# Shaping an antibody against the UPF0102 protein AUK12_02050

## The starting design and how it sat

The starting design was an antibody Fv, a pair of heavy-chain and light-chain variable domains, set against the bacterial UPF0102 protein AUK12_02050. All structures and changes in binding described here were computed, and none was measured.

Target sequence: MDSTGSFGEKEAEKYLTKIGYSILYRNFRSRFGEIDIIAKNGGQVVFVEVKTRTQEMFGTPLEAITPQKIRKIIKTAQYYILRNNISDYRFDAIEVQLGAREILINHIKNITF

Starting design: VH: EVQLVESGGGLVQPGGSLRLSCAASGFTLSSYEMHWVRQAPGKGLEWVAYINPDDGYTYYADSVKGRFTISADTSKNTAYLQMNSLRAEDTAVYYCARDNEDDDGLEEGIEYWGQGTLVTVSS VL: DIQMTQSPSSLSASVGDRVTITCRASQSVLDSLAWYQQKPGKAPKLLIYSASTRASGVPSRFSGSRSGTDFTLTISSLQPEDFATYYCQQSFMDEDTFGQGTKVEIK

Modelled complex:
């Protein structure tokens, strides 16, 4: 659900800010796809894919980010990198689990190898 | 087996409107980036707009931005170009087109083209 | 906005000749460059995408290459069916731009 996804992205942003990242851009879009959050940790730019999981989805397999999705994220990031002359960057994923009383964050760093 | 058939072209006065249709067959429209490209008589190719039907993302050439709207109706497997505030310089053959079949999803070439529909904007 | 300067605007050649057409981008487009062939009254046909990848069914005499922002289409031995107009197209991210075209005519 797009509204659920937007809430998950907001929660991921709160988490990143709380642990000291600066938010540079949200929903950076190209013809190839979208990067949910672009953040900075010290001198390193971090491209973040957010996956949101709701209580209704408990008991279903968590979908991994496919190699095809990773390639789309990388292609979109190249546009941002070139436009902004970025030299130090990485790709992360944040899993947001939306429970009835709690929100759980799983931050997976360096998803592209 | 991939076919794209444009329709809706014709003669229109400046300031008028037309809607072009692009009926697709042999593939599912929502899976591929769709384009409109035009060619004025005796001139070169000019890209007009595209739509990524996966998420509805659109982008327009500066020459048509604010006047033209690209859209898709996946239930009819049809793409559209709504053209408003038409000008003499919009006179062209309009092609609808689809990106190539690269399974990687990083389509950078326009492989399938319709035969084109002529739009003439003249008093 | 990225401009594509295609050269020459026209050329005359004989069957069997080696033909070279160039496009220069006004800024980096990485490998996001395609080449098309168009014959009168027909829709364009994709020849090369991603700067150097030949599209399905395109003869091996067609090749593409990149050096920085300069892109080249080469026809190694021109055939009678190759007399046409050729266009380059950049598709770097959001905006597409075609070159003005190169007409290849029989000498």
């Amino acid at each position: 659900m797009d509204s659920t996804g937007s809430f998950g992205e907001k929660e991921a942003e709160k988490y990143l800010t709380k642990i000291g990242y600066s938010i540079l851009y949200r929903n950076f879009r190209s013809r190839f796809g979208e990067i949910d959050i672009i953040a900075k940790n010290g001198g390193q730019v971090v491209f973040v894919e957010v996956k949101t999981r709701t209580q209704e989805m408990f008991g279903t397999p968590l979908e991994a980010i496919t190699p095809q999705k990773i390639r789309k994220i990388i292609k979109t990031a190249q546009y941002y990198i070139l436009r902004n002359n970025i030299s130090d960057y990485r790709f992360d994923a944040i899993e947001v689990q939306l429970g009835a009383r709690e929100i759980l964050i799983n931050h997976i760093k360096n998803i592209t190898f | 087996e991939v076919q794209l058939v444009e329709s809706g072209g014709g003669l229109v006065q400046p300031g008028g409107s037309l809607r072009l249709s692009c009926a697709a067959s042999g593939f599912t429209l929502s899976s591929y980036e769709m384009h409109w490209v035009r060619q004025a008589p005796g001139k070169g190719l000019e890209w007009v707009a595209y739509i990524n039907p996966d998420d509805g993302y659109t982008y327009y050439a500066d020459s048509v931005k604010g006047r033209f709207t690209i859209s898709a109706d996946t239930s009819k497997n049809t793409a559209y170009l709504q053209m408003n505030s038409l000008r003499a310089e919009d006179t062209a053959v309009y092609y609808c087109a689809r990106d190539n079949e690269d399974d990687d999803g990083l389509e950078e070439g326009i492989e399938y083209w319709g035969q084109g529909t002529l739009v003439t904007v003249s008093s | 906005d990225i401009q594509m300067t295609q050269s020459p605007s026209s050329l005359s050649a004989s069957v069997g000749d080696r033909v070279t057409i160039t496009c220069r981008a006004s800024q980096s487009v990485l490998d996001s460059l395609a080449w098309y062939q168009q014959k009168p009254g027909k829709a364009p046909k994709l020849l090369i995408y991603s700067a150097s990848t030949r599209a399905s069914g395109v003869p091996s005499r067609f090749s593409g290459s990149r050096s920085g922002t300069d892109f080249t289409l080469t026809i190694s031995s021109l055939q009678p069916e190759d007399f046409a107009t050729y266009y380059c197209q950049q598709s770097f991210m959001d905006e597409d731009t075609f070159g003005q075209g190169t007409k290849v005519e029989i000498k």

Residues are numbered sequentially along each chain, not by an antibody convention.

The site was rich in positive charge. Target R31, in a loop, formed salt bridges with heavy-chain E33 and light-chain D96, while target R29, R71 and K75 paired with heavy-chain D55, D104 and E108, respectively. The light chain's CDR-L1 and CDR-L3 loops covered a more hydrophobic, helical patch at target Y79 and L82. Each candidate was built on the best design so far, called the template.

## Candidate 1: heavy-chain N52->E, D104->Q; light-chain S28->L, M93->D

Heavy-chain N52 had grazed target R31, and D104 had formed a salt bridge with target R71. Light-chain S28 and M93 had rested on target L82 and Y79, respectively.

In this variant, the predicted bond with the target was weaker than in the template, which was retained. No reliable pose emerged, so the loss could not be traced to any contact.

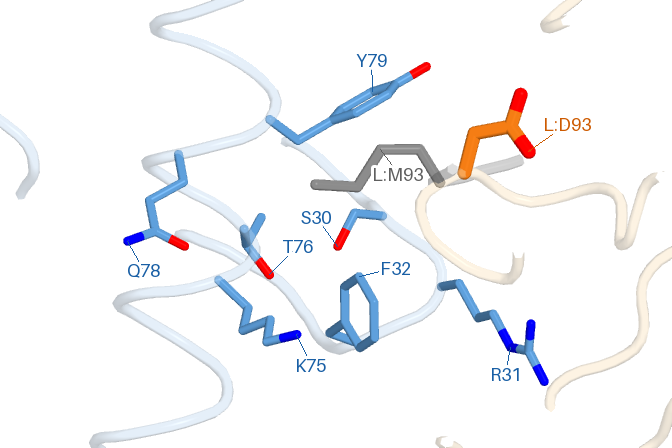
Light-chain M93->D is shown with target R31, F32 and Y79, with the old side chain gray, the new one orange and target residues blue. These views use one predicted model apiece and draw its polar contacts as dashes; some don't hold up in repeat predictions, and the text doesn't count them.

## Candidate 2: heavy-chain D54->S, E108->G; light-chain S91->D, M93->D

Heavy-chain D54 had lacked a steady partner, whereas E108 had lain against target F32 and paired with target K75. Light-chain S91 had made a backbone hydrogen bond to target R31, and M93 had leaned on target Y79.

Were the binder to take on these changes, the expected result would be about the same binding, so the template stayed. Heavy-chain S54 and G108 made no lasting contact, light-chain D91 brushed target R31 and F32, and D93 still met target Y79. A new salt bridge from heavy-chain D103 to target R71 may have offset the lost contacts with target K75.

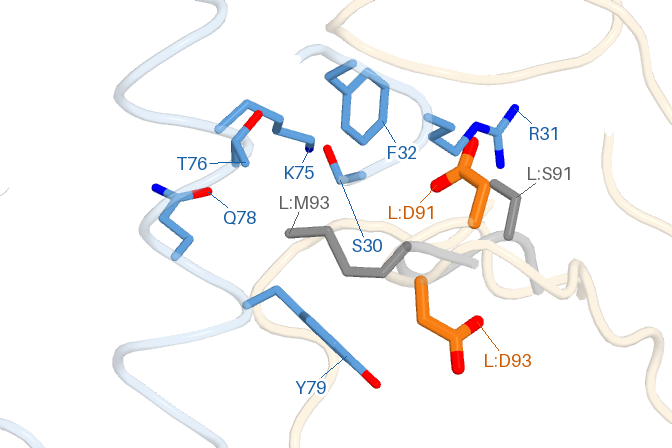
Light-chain M93->D and S91->D are shown with target R31, F32, K75 and Y79.

## Candidate 3: heavy-chain Y50->D, D104->Q

Heavy-chain Y50 had packed against target R31, and D104 had paired with target R71.

Versus the template, this variant was probably the weaker binder, as modelled, and was dropped. It had no dependable pose. Losing the aromatic ring or the salt bridge could have hurt, but neither change was tested alone.

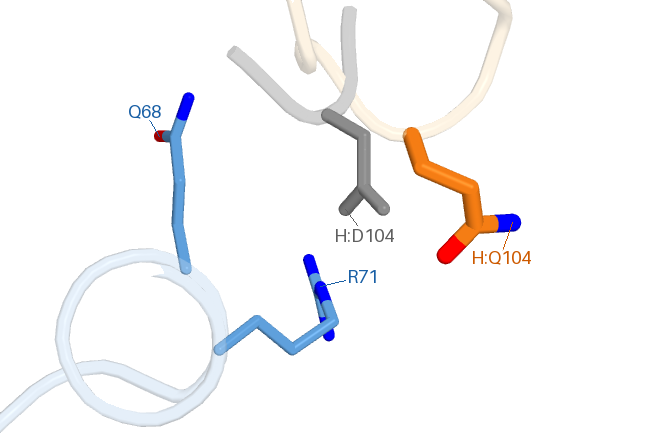
Heavy-chain D104->Q, laid onto the earlier design's pose, is shown with target Q68 and R71.

## Candidate 4: light-chain S91->T

This change added a methyl group to light-chain S91, which had a backbone hydrogen bond to target R31.

The variant was predicted to be about as good a binder as the template and was not adopted. T91 only skimmed target R31 and F32, suggesting that the lost hydrogen bond had contributed little.

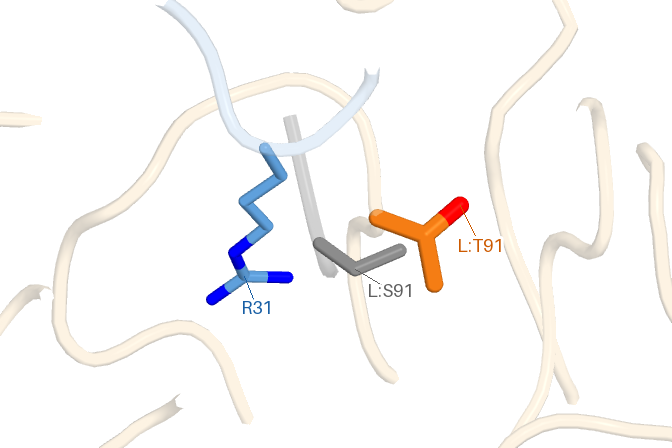
Light-chain S91->T is shown with target R31.

## Candidate 5: heavy-chain E33->Q, Y50->L, D104->N; light-chain S32->Y

Heavy-chain E33 and Y50 had held target R31 by charge and packing, and D104 had paired with target R71. Light-chain S32 had scarcely reached target K75.

Modelled in complex with the target, this variant was seemingly a stronger binder, and it became the template. Heavy-chain Q33 hydrogen-bonded to target R31, including its backbone, L50 preserved the packing there, and N104 only grazed target R71. Light-chain Y32 lay against target F32 and K75 and hydrogen-bonded to target Q78. Tyrosine's ring and hydroxyl plausibly spanned a gap that serine could not, although the gain belonged to the changes as a group.

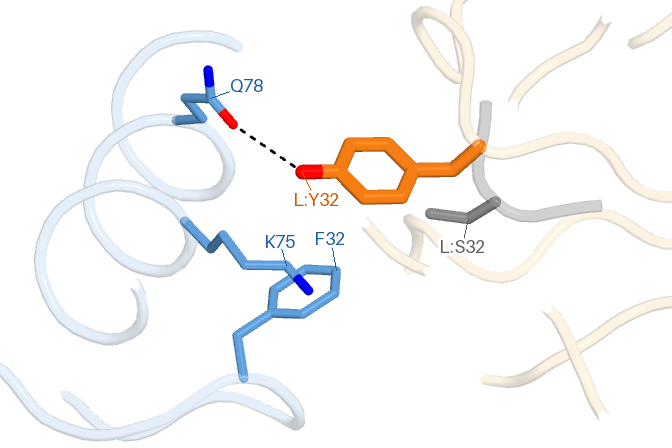
Light-chain S32->Y is shown with target F32, K75 and Q78.

## Candidate 6: heavy-chain Y57->Q, G105->Q; light-chain M93->Y, D94->L

Heavy-chain Y57 had covered target R29, S30 and R31, and G105 had made a backbone hydrogen bond to target K75. Light-chain M93 had only glancing contacts, while D94 had a hydrogen bond to target Y79 and a salt bridge with target R83.

In this variant, the computed bond with the target was weaker than in the template, which stood. Heavy-chain Q57 and Q105 made little or no contact. Light-chain Y93 settled on target Y79 and L94 on target S30, but this packing probably could not replace the lost contacts, since leucine offers neither charge nor side-chain hydrogen bonds.

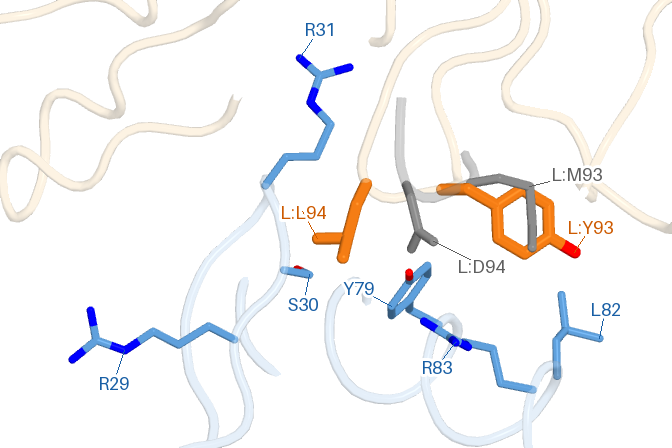
Light-chain D94->L and M93->Y are shown with target S30, Y79, L82 and R83.

## Candidate 7: light-chain F92->I

The ring of light-chain F92 had sat against target F32, Q78, Y79 and L82.

Were the binder to take on isoleucine here, the predicted result would be an improvement in binding, so the change was carried forward. I92 packed against target F32, K75, Y79 and L82. Neighbouring light-chain Y32, M93 and D94 gained packing on the helical patch, though Y32 drew away from target F32 and S28 from target L82. The smaller, branched side chain probably let these loops settle more snugly while remaining hydrophobic.

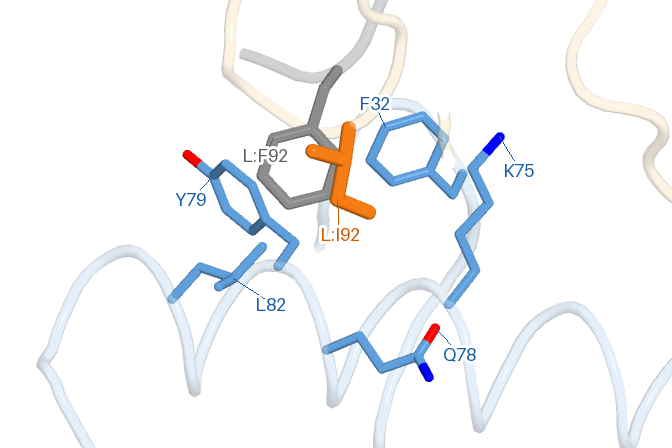
Light-chain F92->I is shown with target F32, K75, Q78, Y79 and L82.

## Candidate 8: heavy-chain Q33->I, Y57->N, E107->P; light-chain D94->S

Heavy-chain Q33 had hydrogen-bonded to the backbone of target R31, Y57 had covered target R29 through R31, and E107 had brushed target K75. Light-chain D94 had engaged target Y79 and R83.

Versus the template, this variant was predicted to be much the weaker binder and was discarded. Without a trustworthy pose the cause remained uncertain, though lost polar contacts and proline's constraint on CDR-H3 were both plausible.

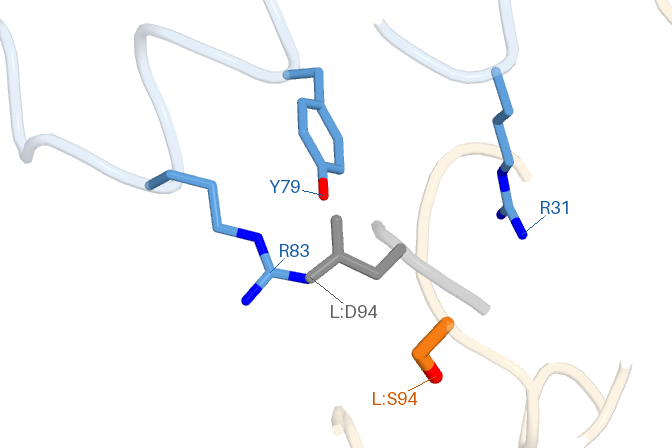
Light-chain D94->S is shown with target R31, Y79 and R83.

## Candidate 9: light-chain Y32->L

Light-chain Y32 had pressed against target K75 and Q78, hydrogen-bonding to the latter.

The variant was computed to be a far worse binder than the template, so tyrosine stayed. L32 hardly reached target F32 and K75, and light-chain I92 lost its packing on both. This isolated change suggested that hydrophobicity was not enough: tyrosine's reach and hydrogen bond probably also supported the neighbouring contacts.

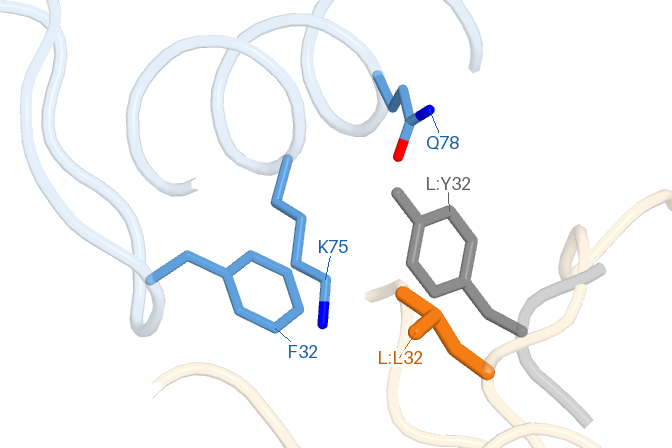
Light-chain Y32->L is shown with target F32, K75 and Q78.

## Candidate 10: heavy-chain G105->L, L106->M

In CDR-H3, heavy-chain G105 had skimmed target Q68, and L106 had rested on target K75.

Were the binder to take on both changes, essentially no change in binding would be expected, and neither was kept. L105 and M106 made only faint contact with target R71 and K75, respectively, so the added bulk apparently found no pocket to fill.

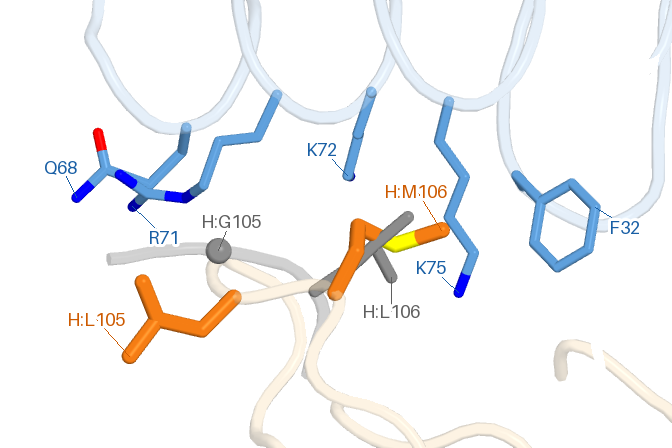
Heavy-chain L106->M and G105->L are shown with target Q68, R71, K72 and K75.

## Candidate 11: light-chain S91->D

Light-chain S91 still had its backbone hydrogen bond to target R31.

Versus the template, the modelled variant was probably an equally good binder, and serine remained. D91 turned to target K75, making a backbone hydrogen bond and a salt bridge. The cost of stripping water from the charges may have cancelled their attraction.

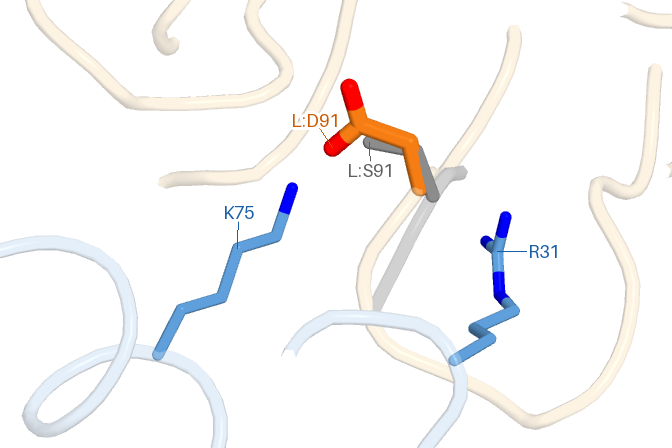
Light-chain S91->D is shown with target R31 and K75.

## Candidate 12: heavy-chain L106->P

Heavy-chain L106 had lain along target K75.

The variant was predicted to bind the target about as well as the template, which was kept. P106 packed against target R71 instead. Lysine and arginine both have hydrocarbon stems, so one nonpolar contact may simply have replaced another.

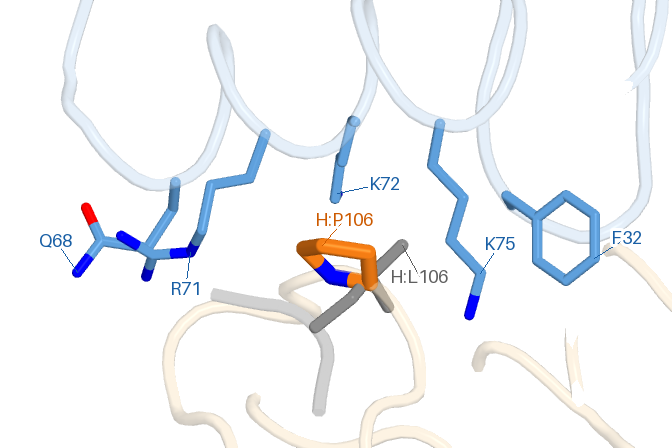
Heavy-chain L106->P is shown with target R71, K72 and K75.

## Candidate 13: light-chain L30->V, Y32->W, S91->K, D94->K

Light-chain L30 had packed against target Q78 and L82, and Y32 against target K75 and Q78. S91 had hydrogen-bonded to target R31, and D94 had held target Y79 and R83.

Modelled with the target, this variant was seemingly a far weaker binder and was set aside. It could not be placed with confidence. The new lysines may have been repelled by the positive site, though tryptophan's bulk or valine's shorter reach could also have mattered.

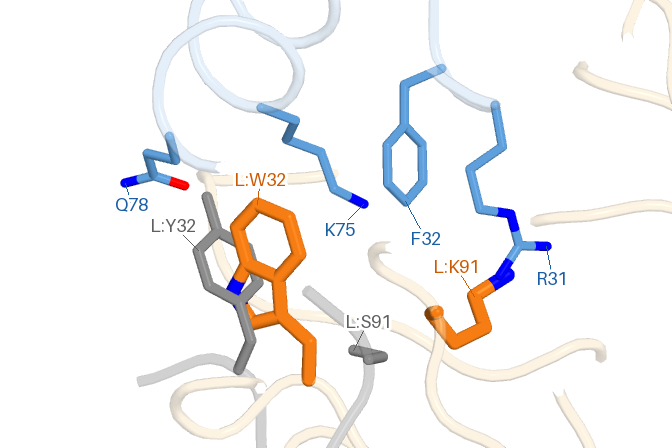
Light-chain Y32->W and S91->K are shown with target R31, F32, K75 and Q78.

## Candidate 14: heavy-chain Y57->D; light-chain S28->R

Heavy-chain Y57 had stretched across target R29, S30 and R31, while light-chain S28 had only grazed target L82.

In this variant, the predicted bond with the target was stronger than in the template, and both changes were carried forward. Heavy-chain D57 formed a salt bridge with target R29, and D54 gained one with target K72. Light-chain R28 was long enough to pack against target L82. These gains probably outweighed the hydrogen bonds to target R31 lost by heavy-chain Q33 and light-chain S91, but neither change could be credited alone.

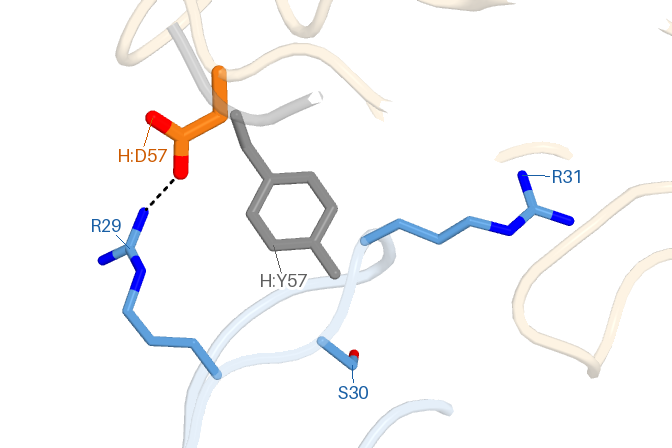
Heavy-chain Y57->D is shown with target R29, S30 and R31.

## Candidate 15: heavy-chain L50->Y; light-chain S91->D

Heavy-chain L50 had leaned on target R31, and light-chain S91 by now had a backbone hydrogen bond to target K75.

Were the binder to take on this pair, the predicted result would be a loss of binding, so the template stood. Y50 kept the packing and added a hydrogen bond to the backbone of target R31. D91 kept the bond to target K75, but heavy-chain E107 lost its own. Since S91->D had been neutral earlier, the tyrosine was the likelier cause, although the template had changed and the contacts gave no clear explanation.

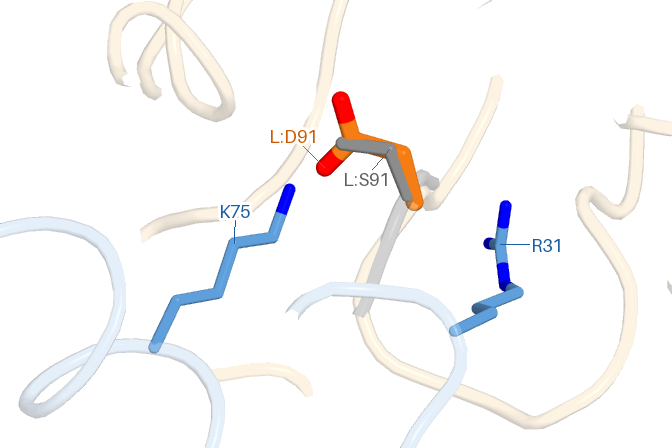
Light-chain S91->D is shown with target R31 and K75.

## Candidate 16: heavy-chain Y59->T, L106->Y, E108->L; light-chain M93->E

Heavy-chain Y59 had rested on target R31, L106 had spanned target R71, K72 and K75, and E108 had lacked a steady partner. Light-chain M93 had made a backbone hydrogen bond to target R31 and packed against target L82.

In this variant, the computed bond with the target was far weaker than in the template, and the changes were dropped. No credible pose was available to explain why, though disrupted packing was a reasonable guess.

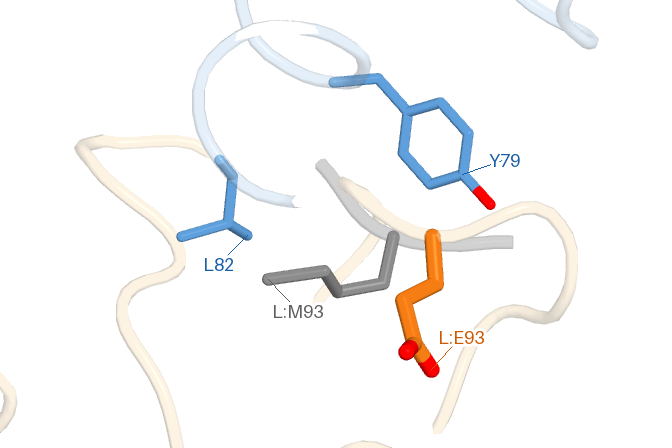
Light-chain M93->E is shown with target Y79 and L82.

## The final design

Candidate 14 was the best overall. It carried heavy-chain E33->Q, Y50->L, Y57->D and D104->N with light-chain S28->R, S32->Y and F92->I. It was predicted to bind far better than the start, with moderate confidence in the modelled interface.

Final design: VH: EVQLVESGGGLVQPGGSLRLSCAASGFTLSSYQMHWVRQAPGKGLEWVALINPDDGDTYYADSVKGRFTISADTSKNTAYLQMNSLRAEDTAVYYCARDNEDDNGLEEGIEYWGQGTLVTVSS VL: DIQMTQSPSSLSASVGDRVTITCRASQRVLDYLAWYQQKPGKAPKLLIYSASTRASGVPSRFSGSRSGTDFTLTISSLQPEDFATYYCQQSIMDEDTFGQGTKVEIK

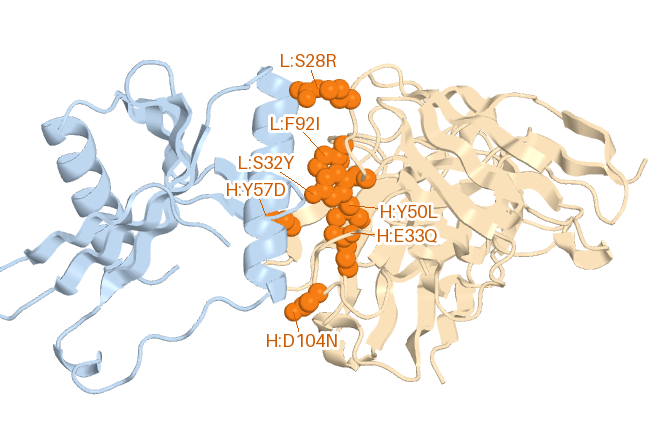
The whole final complex is shown with the target pale blue, the binder pale orange and side chains that differ from the start as orange spheres.

## What this target wanted from a binder

The predictions favored a close light-chain fit against target K75, Q78, Y79 and L82. The clearest evidence supported tyrosine at light-chain 32, for reach and hydrogen bonding, and the compact, hydrophobic isoleucine at 92. Light-chain R28, L30 and M93 completed that packing.

They also favored acidic partners for the target's positive charges: heavy-chain D55 and D57 for target R29, heavy-chain D54 for target K72, heavy-chain E107 and light-chain D96 for target R31, and light-chain D94 for target R83. Heavy-chain L50 and Y59 supplied packing for target R31. These assignments rested on modelled contacts and grouped changes, so they were less certain.

Light-chain 91 and heavy-chain 106 tolerated some substitutions without benefit, even when a salt bridge was added. The predictions argued against leucine at light-chain 32 and, more tentatively, against removing light-chain D94 or placing lysines in CDR-L3 opposite this positive surface.